Client: The target is a bacterial PTS system fructose-subfamily IIA component.

Target sequence: MTVNLMDLMPMSLVKLDLKGCTREEVIEEMAEMICCEGFLGDRDAYVRDVMAREALGTTGVGMGIAIPHGKSSGVKKPCVAFGRKASGIEWGSLDGEPARLVFMIAVPAEGALDQHLKILQSLSRRLMDDPLREGLMRATSPSDAIALLCRED

Starting nanobody, numbered sequentially: QVQLVESGGGLVQAGGSLRLSCAASRRSFDILFMAWFRQAPGKEREFVAKITWVYGSTTYGDSVKGRFTISRDKGKNTVYLQMDSLKPEDTAVYYCAALVILDDTALGPIQYYWGQGTQVTVSS

Backbone model:
Amino acid sequence: MTVNLMDLMPMSLVKLDLKGCTREEVIEEMAEMICCEGFLGDRDAYVRDVMAREALGTTGVGMGIAIPHGKSSGVKKPCVAFGRKASGIEWGSLDGEPARLVFMIAVPAEGALDQHLKILQSLSRRLMDDPLREGLMRATSPSDAIALLCRED
Amino acid sequence: QVQLVESGGGLVQAGGSLRLSCAASRRSFDILFMAWFRQAPGKEREFVAKITWVYGSTTYGDSVKGRFTISRDKGKNTVYLQMDSLKPEDTAVYYCAALVILDDTALGPIQYYWGQGTQVTVSS
């Protein structure tokens, strides 16, 4: 069974013009977006848990991709947010590339481990596709980005 | 979890060639990509090349572009690094790395795994 990203990423969780200039600023910016859409019961707890996971090792995948994530009691409903910063954000990725496509995953603390793994696995595999990443860099609207992410799966 | 076994290192004259291999163990994991890094004495670890597993897309560090070629054999779970036109500056320990997704880990599902390294020495 393929994880369906459309069920977890409404258009309101897509921001094609991230303002943050650092990894921490971007994590906070995206967490605020997630909170404003009603997915978080405790934004500060969620940000803390994402930062704690990041401290264990970068979530920079390489190829311009970062996938900050955290299992947190501050999350009411699971979701994925997508942010783009064309100029790049230093994420400590081992290939030395800054992150330009950021997928932030929010997962409740209980009963969501399988969803978390499936979301991360599916997203990571699909983002290895050069045409998909190139299309996301060129997307002009949240609906265009979501259409690309849902194509072929 | 994942074990990476490198081979093919050695001593070669400048202008020569070497081919490195790295075989990954077959356990329950998805390989996202495999890569080569290198570290010369007193220097930081340097990215050399990577190849995505399913799609076969390649990326090279600027210092090796045009001289090195990365490839993979999915049936053997093996990545190769063909190193041509070698220079003394290429002398380093070369490390194989794999970025994988594991089904179940307490520390998170995305992990880099590293080989022990193989020495490449290029004499002038």

Consultant: Every structure and change in binding described here is computed rather than measured.

Client: How does the candidate with L32->F in CDR1 and L102->M and D103->H in CDR3 fare?

Consultant: Computed binding goes down. F32 reaches target V61 but leaves R125, H103 loses the aspartate's hydrogen bond to target Q121, and position 102 stays marginal. The parent sequence stands.

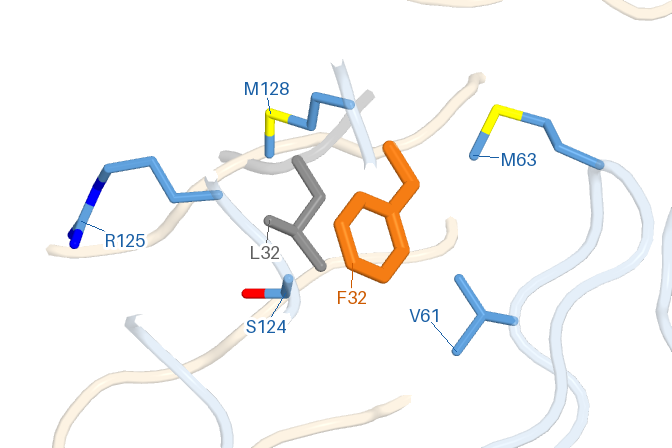
L32->F near target V61, S124, R125 and M128, with the old side chain gray, the new orange and the target's residues blue. Here and below, any dashes link polar atoms that lie close in one sampled model; only those that persist from model to model count as bonds in the text.

Client: What about D30->L in CDR1, with L99->Y and P109->Q in CDR3?

Consultant: The calculation disfavors them. Y99 adds a hydrogen bond to target G60's backbone, but uncharged L30 cannot keep the salt bridge to target R125, and Q109 gives up proline's packing against target L117 and L120. Those losses probably outweigh the gain.

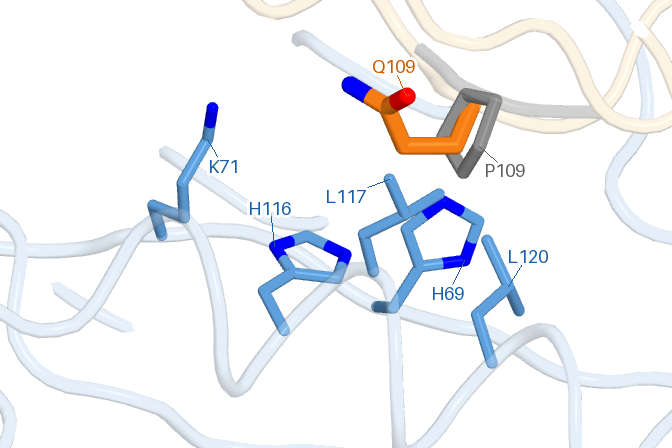
P109->Q near target H69, L117 and L120.

Client: And L32->F with I110->Y in CDR3?

Consultant: That is predicted to be deleterious. Y110 replaces a glancing contact with packing against target V61 and I67 and a hydrogen bond to S124, while F32 leaves target S124 and R125 for hydrophobic neighbors. The whole nanobody shifts, and the added contacts don't explain the decline.

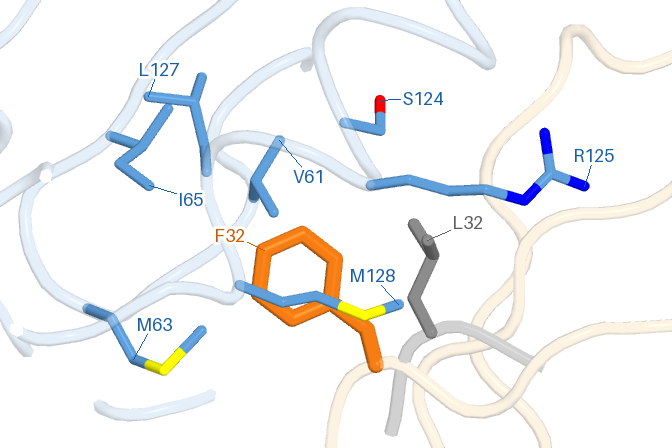
L32->F among target V61, M63, L127 and M128.

Client: How about T52->V in CDR2 with P109->K?

Consultant: This candidate is disfavored. V52 retains target M128 but loses M63, and K109 leaves target L117 and L120 without finding a lasting partner. Lysine may be a poor match so near the target's positive R53.

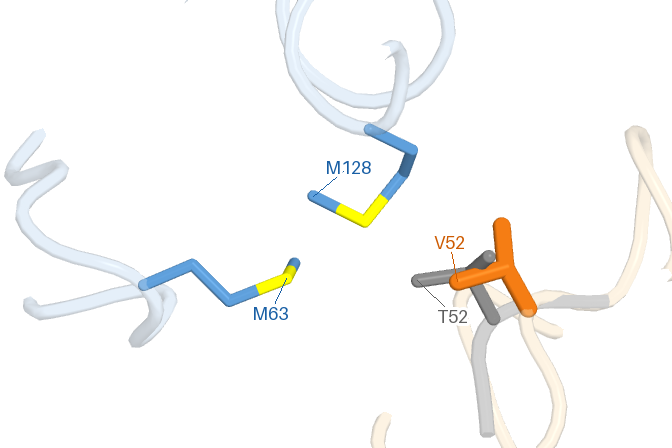
T52->V beside target M63 and M128.

Client: What do F33->A in CDR1 and D103->L do?

Consultant: They are predicted to be neutral and aren't carried forward. Alanine loses the ring's contacts with target V61 and M63. L103 exchanges a hydrogen bond to target Q121 for packing on target L117, which binder P109 relinquishes. Opposing effects may cancel.

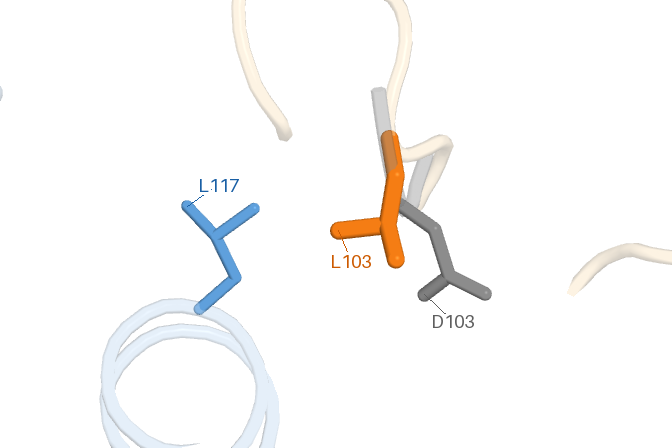
D103->L beside target L117, with the old binder overlaid on the new pose.

Client: And T52->V with Y55->N, both in CDR2?

Consultant: Computed binding drops. V52 again misses target M63, and the shorter N55 loses tyrosine's contacts with target M128 and D129. Either loss could be responsible.

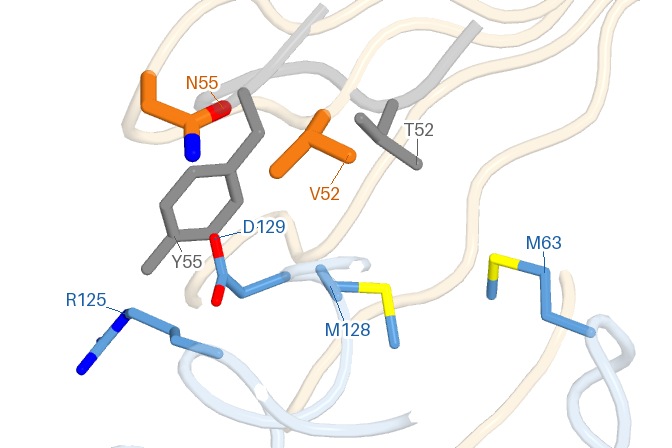
Y55->N and T52->V near target M63, M128 and D129.

Client: What if Y55->S accompanies L107->M in CDR3?

Consultant: The pair is disfavored by the calculation. Where leucine only grazes target R53, M107 lies against target L56 and hydrogen-bonds through its backbone to H69. However, the small S55 lets go of target M128 and D129, which may cost more.

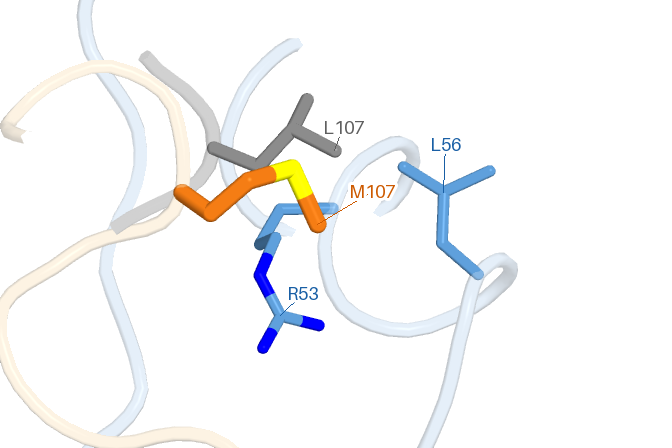
L107->M near target R53 and L56, with the old binder overlaid on the new pose.

Client: How do Y55->R, D103->S and P109->I compare?

Consultant: They are predicted to be deleterious, so the parent sequence is still the original. R55 forms a salt bridge with target D129 but loses M128. S103 trades its hydrogen bond to target Q121 for contact with L117, and I109 loses both target leucines. Hydrophobicity alone apparently cannot reproduce proline's fit.

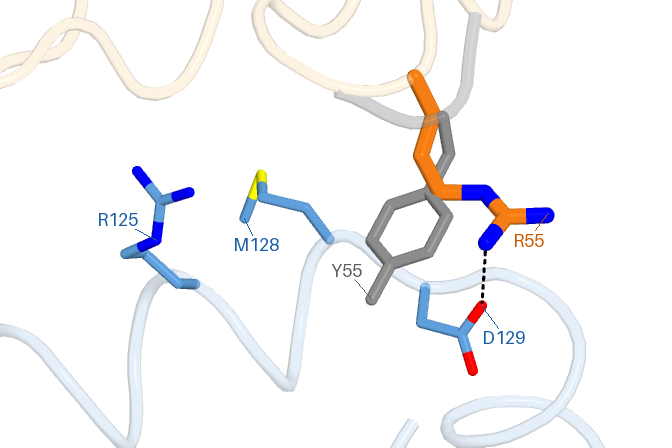
Y55->R near target R125, M128 and D129.

Client: What about L32->Y with F33->W?

Consultant: Computed binding is about unchanged, and neither substitution is kept. Y32 gains target V61 and M63 but loses R125. W33 gives up packing on that valine and methionine, instead hydrogen-bonding to target V61's backbone and touching L94. Contacts seem merely redistributed.

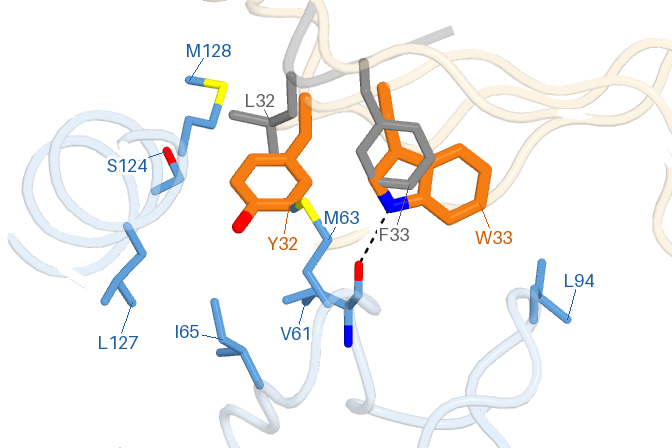
L32->Y and F33->W among target V61, M63, L94 and M128.

Client: And F33->Y, T52->I and I110->L?

Consultant: The calculation favors this candidate, which becomes the parent sequence. Y33 preserves the ring's packing on target V61 and M63 and adds a hydrogen bond to V61's backbone. I52, longer than valine, holds both target M63 and M128. Position 110, previously peripheral, now meets target T59 and bonds through its backbone to R53. Adding hydrogen bonds without sacrificing packing plausibly helps, though no substitution is isolated.

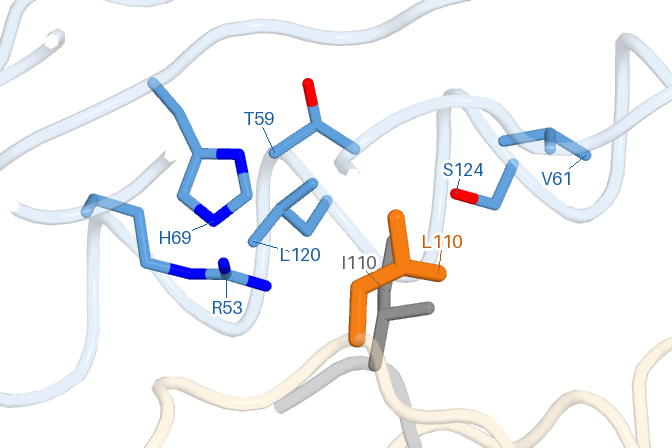
I110->L near target R53, T59, H69 and L120.

Client: What happens with L107->H and P109->D?

Consultant: Computed binding goes up, and both are kept. D109 exchanges packing on target L117 and L120 for a salt bridge with R53 and a hydrogen bond to H69. Unlike glutamine, lysine or isoleucine, aspartate complements the arginine's charge. That may outweigh H107 losing leucine's contacts with target R53 and L56, and binder Y33 losing its packing on target V61.

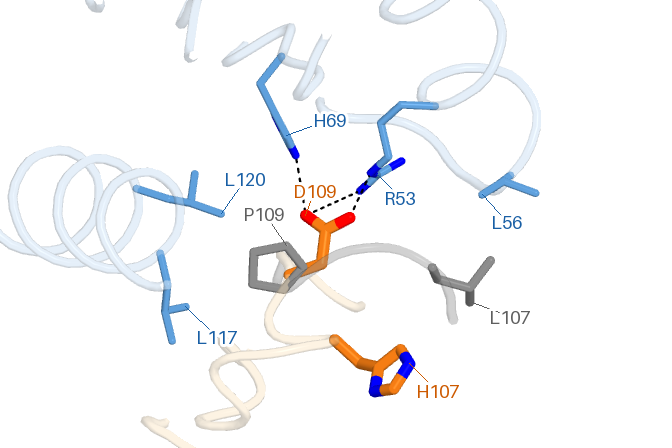
P109->D and L107->H near target R53, L56, H69 and L120.

Client: How about K50->V in CDR2, with D104->Y and Y112->I in CDR3?

Consultant: The set is disfavored by the calculation and dropped. V50 loses target M63, and Y104 loses even aspartate's faint touch on target L117. I112 keeps target L94 but forfeits T58 and hydrogen bonds to the G60 and V61 backbones. The blame cannot be apportioned.

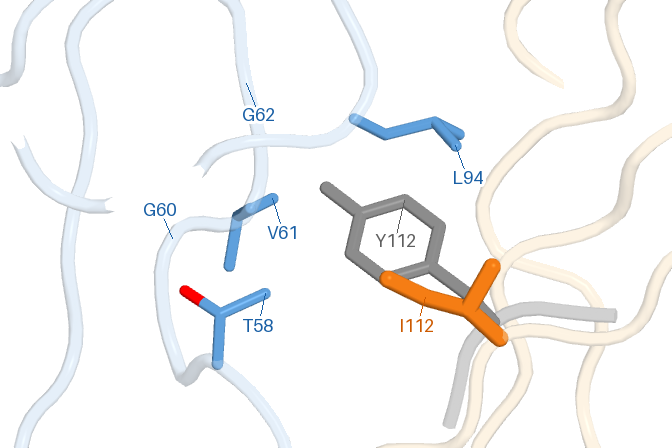
Y112->I near target T58, G60, V61 and L94.

Client: And Y112->G with its CDR3 neighbor Y113->Q?

Consultant: They are predicted to be beneficial and join the parent sequence. Glycine surrenders tyrosine's packing and hydrogen bonds, and both new residues only brush target L94, position 113 having had no stable contact before. Elsewhere, binder D103 settles against target L117, and binder D109 against target H69 and L120. The local contacts don't explain the gain; perhaps flexible glycine lets the loop seat differently, as isoleucine might not.

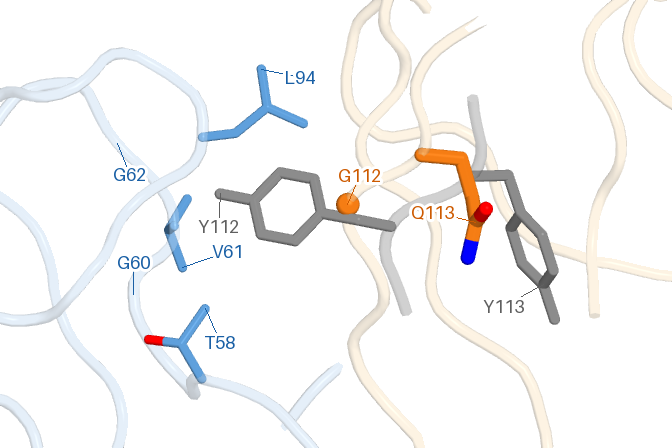
Y112->G and Y113->Q near target T58, G60, V61 and L94.

Client: What of V54->I in CDR2 and A106->P in CDR3?

Consultant: Computed binding rises, and both carry forward. Alanine only skims target L56, whereas P106 rests on target D114 and forms a backbone-to-backbone hydrogen bond with L117. Proline's rigidity may steady the loop. I54 gains a light touch on target R125. Binder L32, Y33 and H107 pick up target M128, V61 and K71 respectively, although binder D109 loses its packing on target H69 and L120.

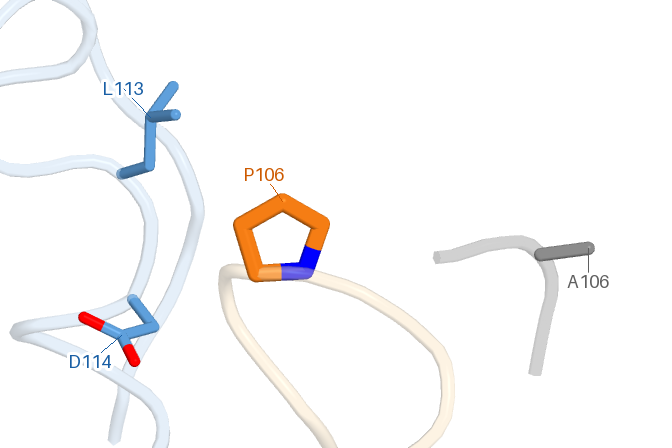
A106->P near target L113 and D114, with the old binder overlaid on the new pose.

Client: How does D30->E fare with G108->Y in CDR3?

Consultant: The calculation disfavors the pair, leaving the parent sequence unchanged. E30 keeps the salt bridge to target R125 and adds a hydrogen bond to Q121. Y108 presses against target L113 and L117, where glycine makes little contact. But binder P106 loses its backbone bond, and binder L32 and I101 lose target R125 and L120 respectively, suggesting that the added bulk displaces the loop.

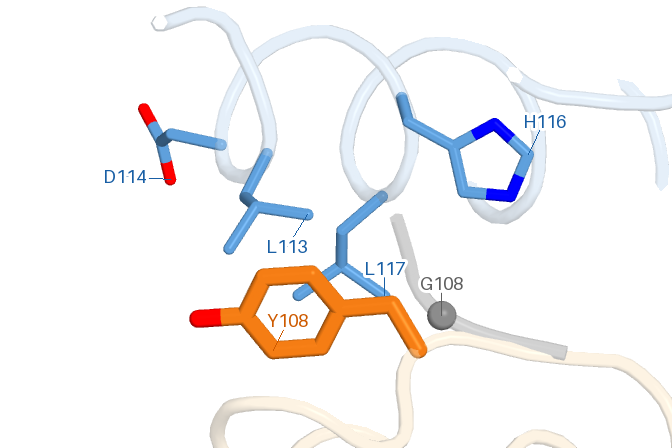
G108->Y near target L113, D114, H116 and L117.

Client: And G108->S with G112->Y?

Consultant: This is predicted to be deleterious and isn't kept. S108 contacts target L117 more closely than glycine, and Y112 recovers its earlier packing and hydrogen bonds. Yet binder P106 again loses its backbone bond, while binder H107 and F37 lose target K71 and D95 respectively. Either glycine may matter for the loop's shape.

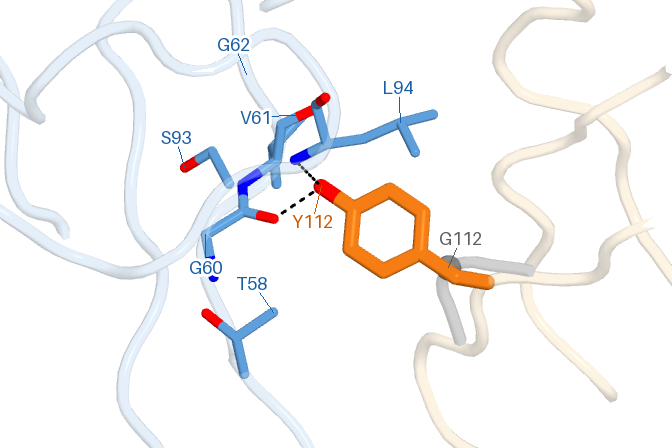
G112->Y near target T58, G60, V61 and L94.

Client: Which design is best overall?

Consultant: The one carrying F33->Y, T52->I, V54->I, A106->P, L107->H, P109->D, I110->L, Y112->G and Y113->Q. Its computed binding is far better than the starting nanobody's, and its interface is confidently modelled.

Its sequence: QVQLVESGGGLVQAGGSLRLSCAASRRSFDILYMAWFRQAPGKEREFVAKIIWIYGSTTYGDSVKGRFTISRDKGKNTVYLQMDSLKPEDTAVYYCAALVILDDTPHGDLQGQWGQGTQVTVSS

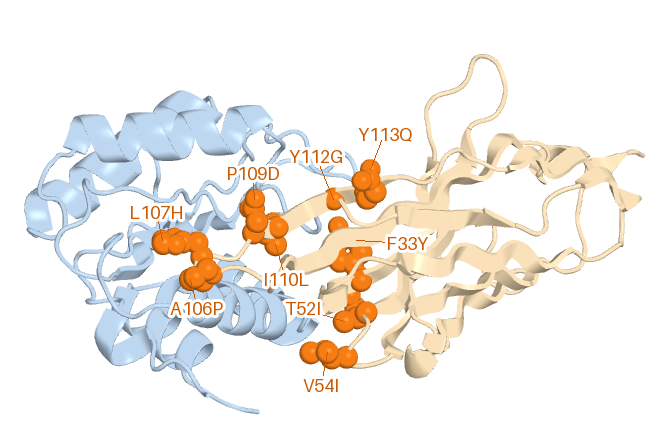
The final complex, with the target pale blue, the binder pale orange and side chains differing from the start as orange spheres.

Client: So what does this target want from a binder?

Consultant: The substitutions come in groups, so individual preferences are inferences. The predictions favor hydrophobic coverage of target V61, M63 and M128 by binder L32, Y33, I52, Y55 and L99, with Y33 also hydrogen-bonding to the target's backbone. They favor acidic side chains at binder 30 and 109, facing target R125 and R53. In CDR3, they favor proline at 106 against target D114 and L117, leucine at 110 against target T59, H69 and L120, and glycine at 108 and 112.

Candidates are disfavored when they put phenylalanine at binder 32 or valine at 52, replace Y55, or abandon the packing at 109 without a complementary charge. The predictions also argue against enlarging those CDR3 glycines, which adds local contacts while others across the interface are lost.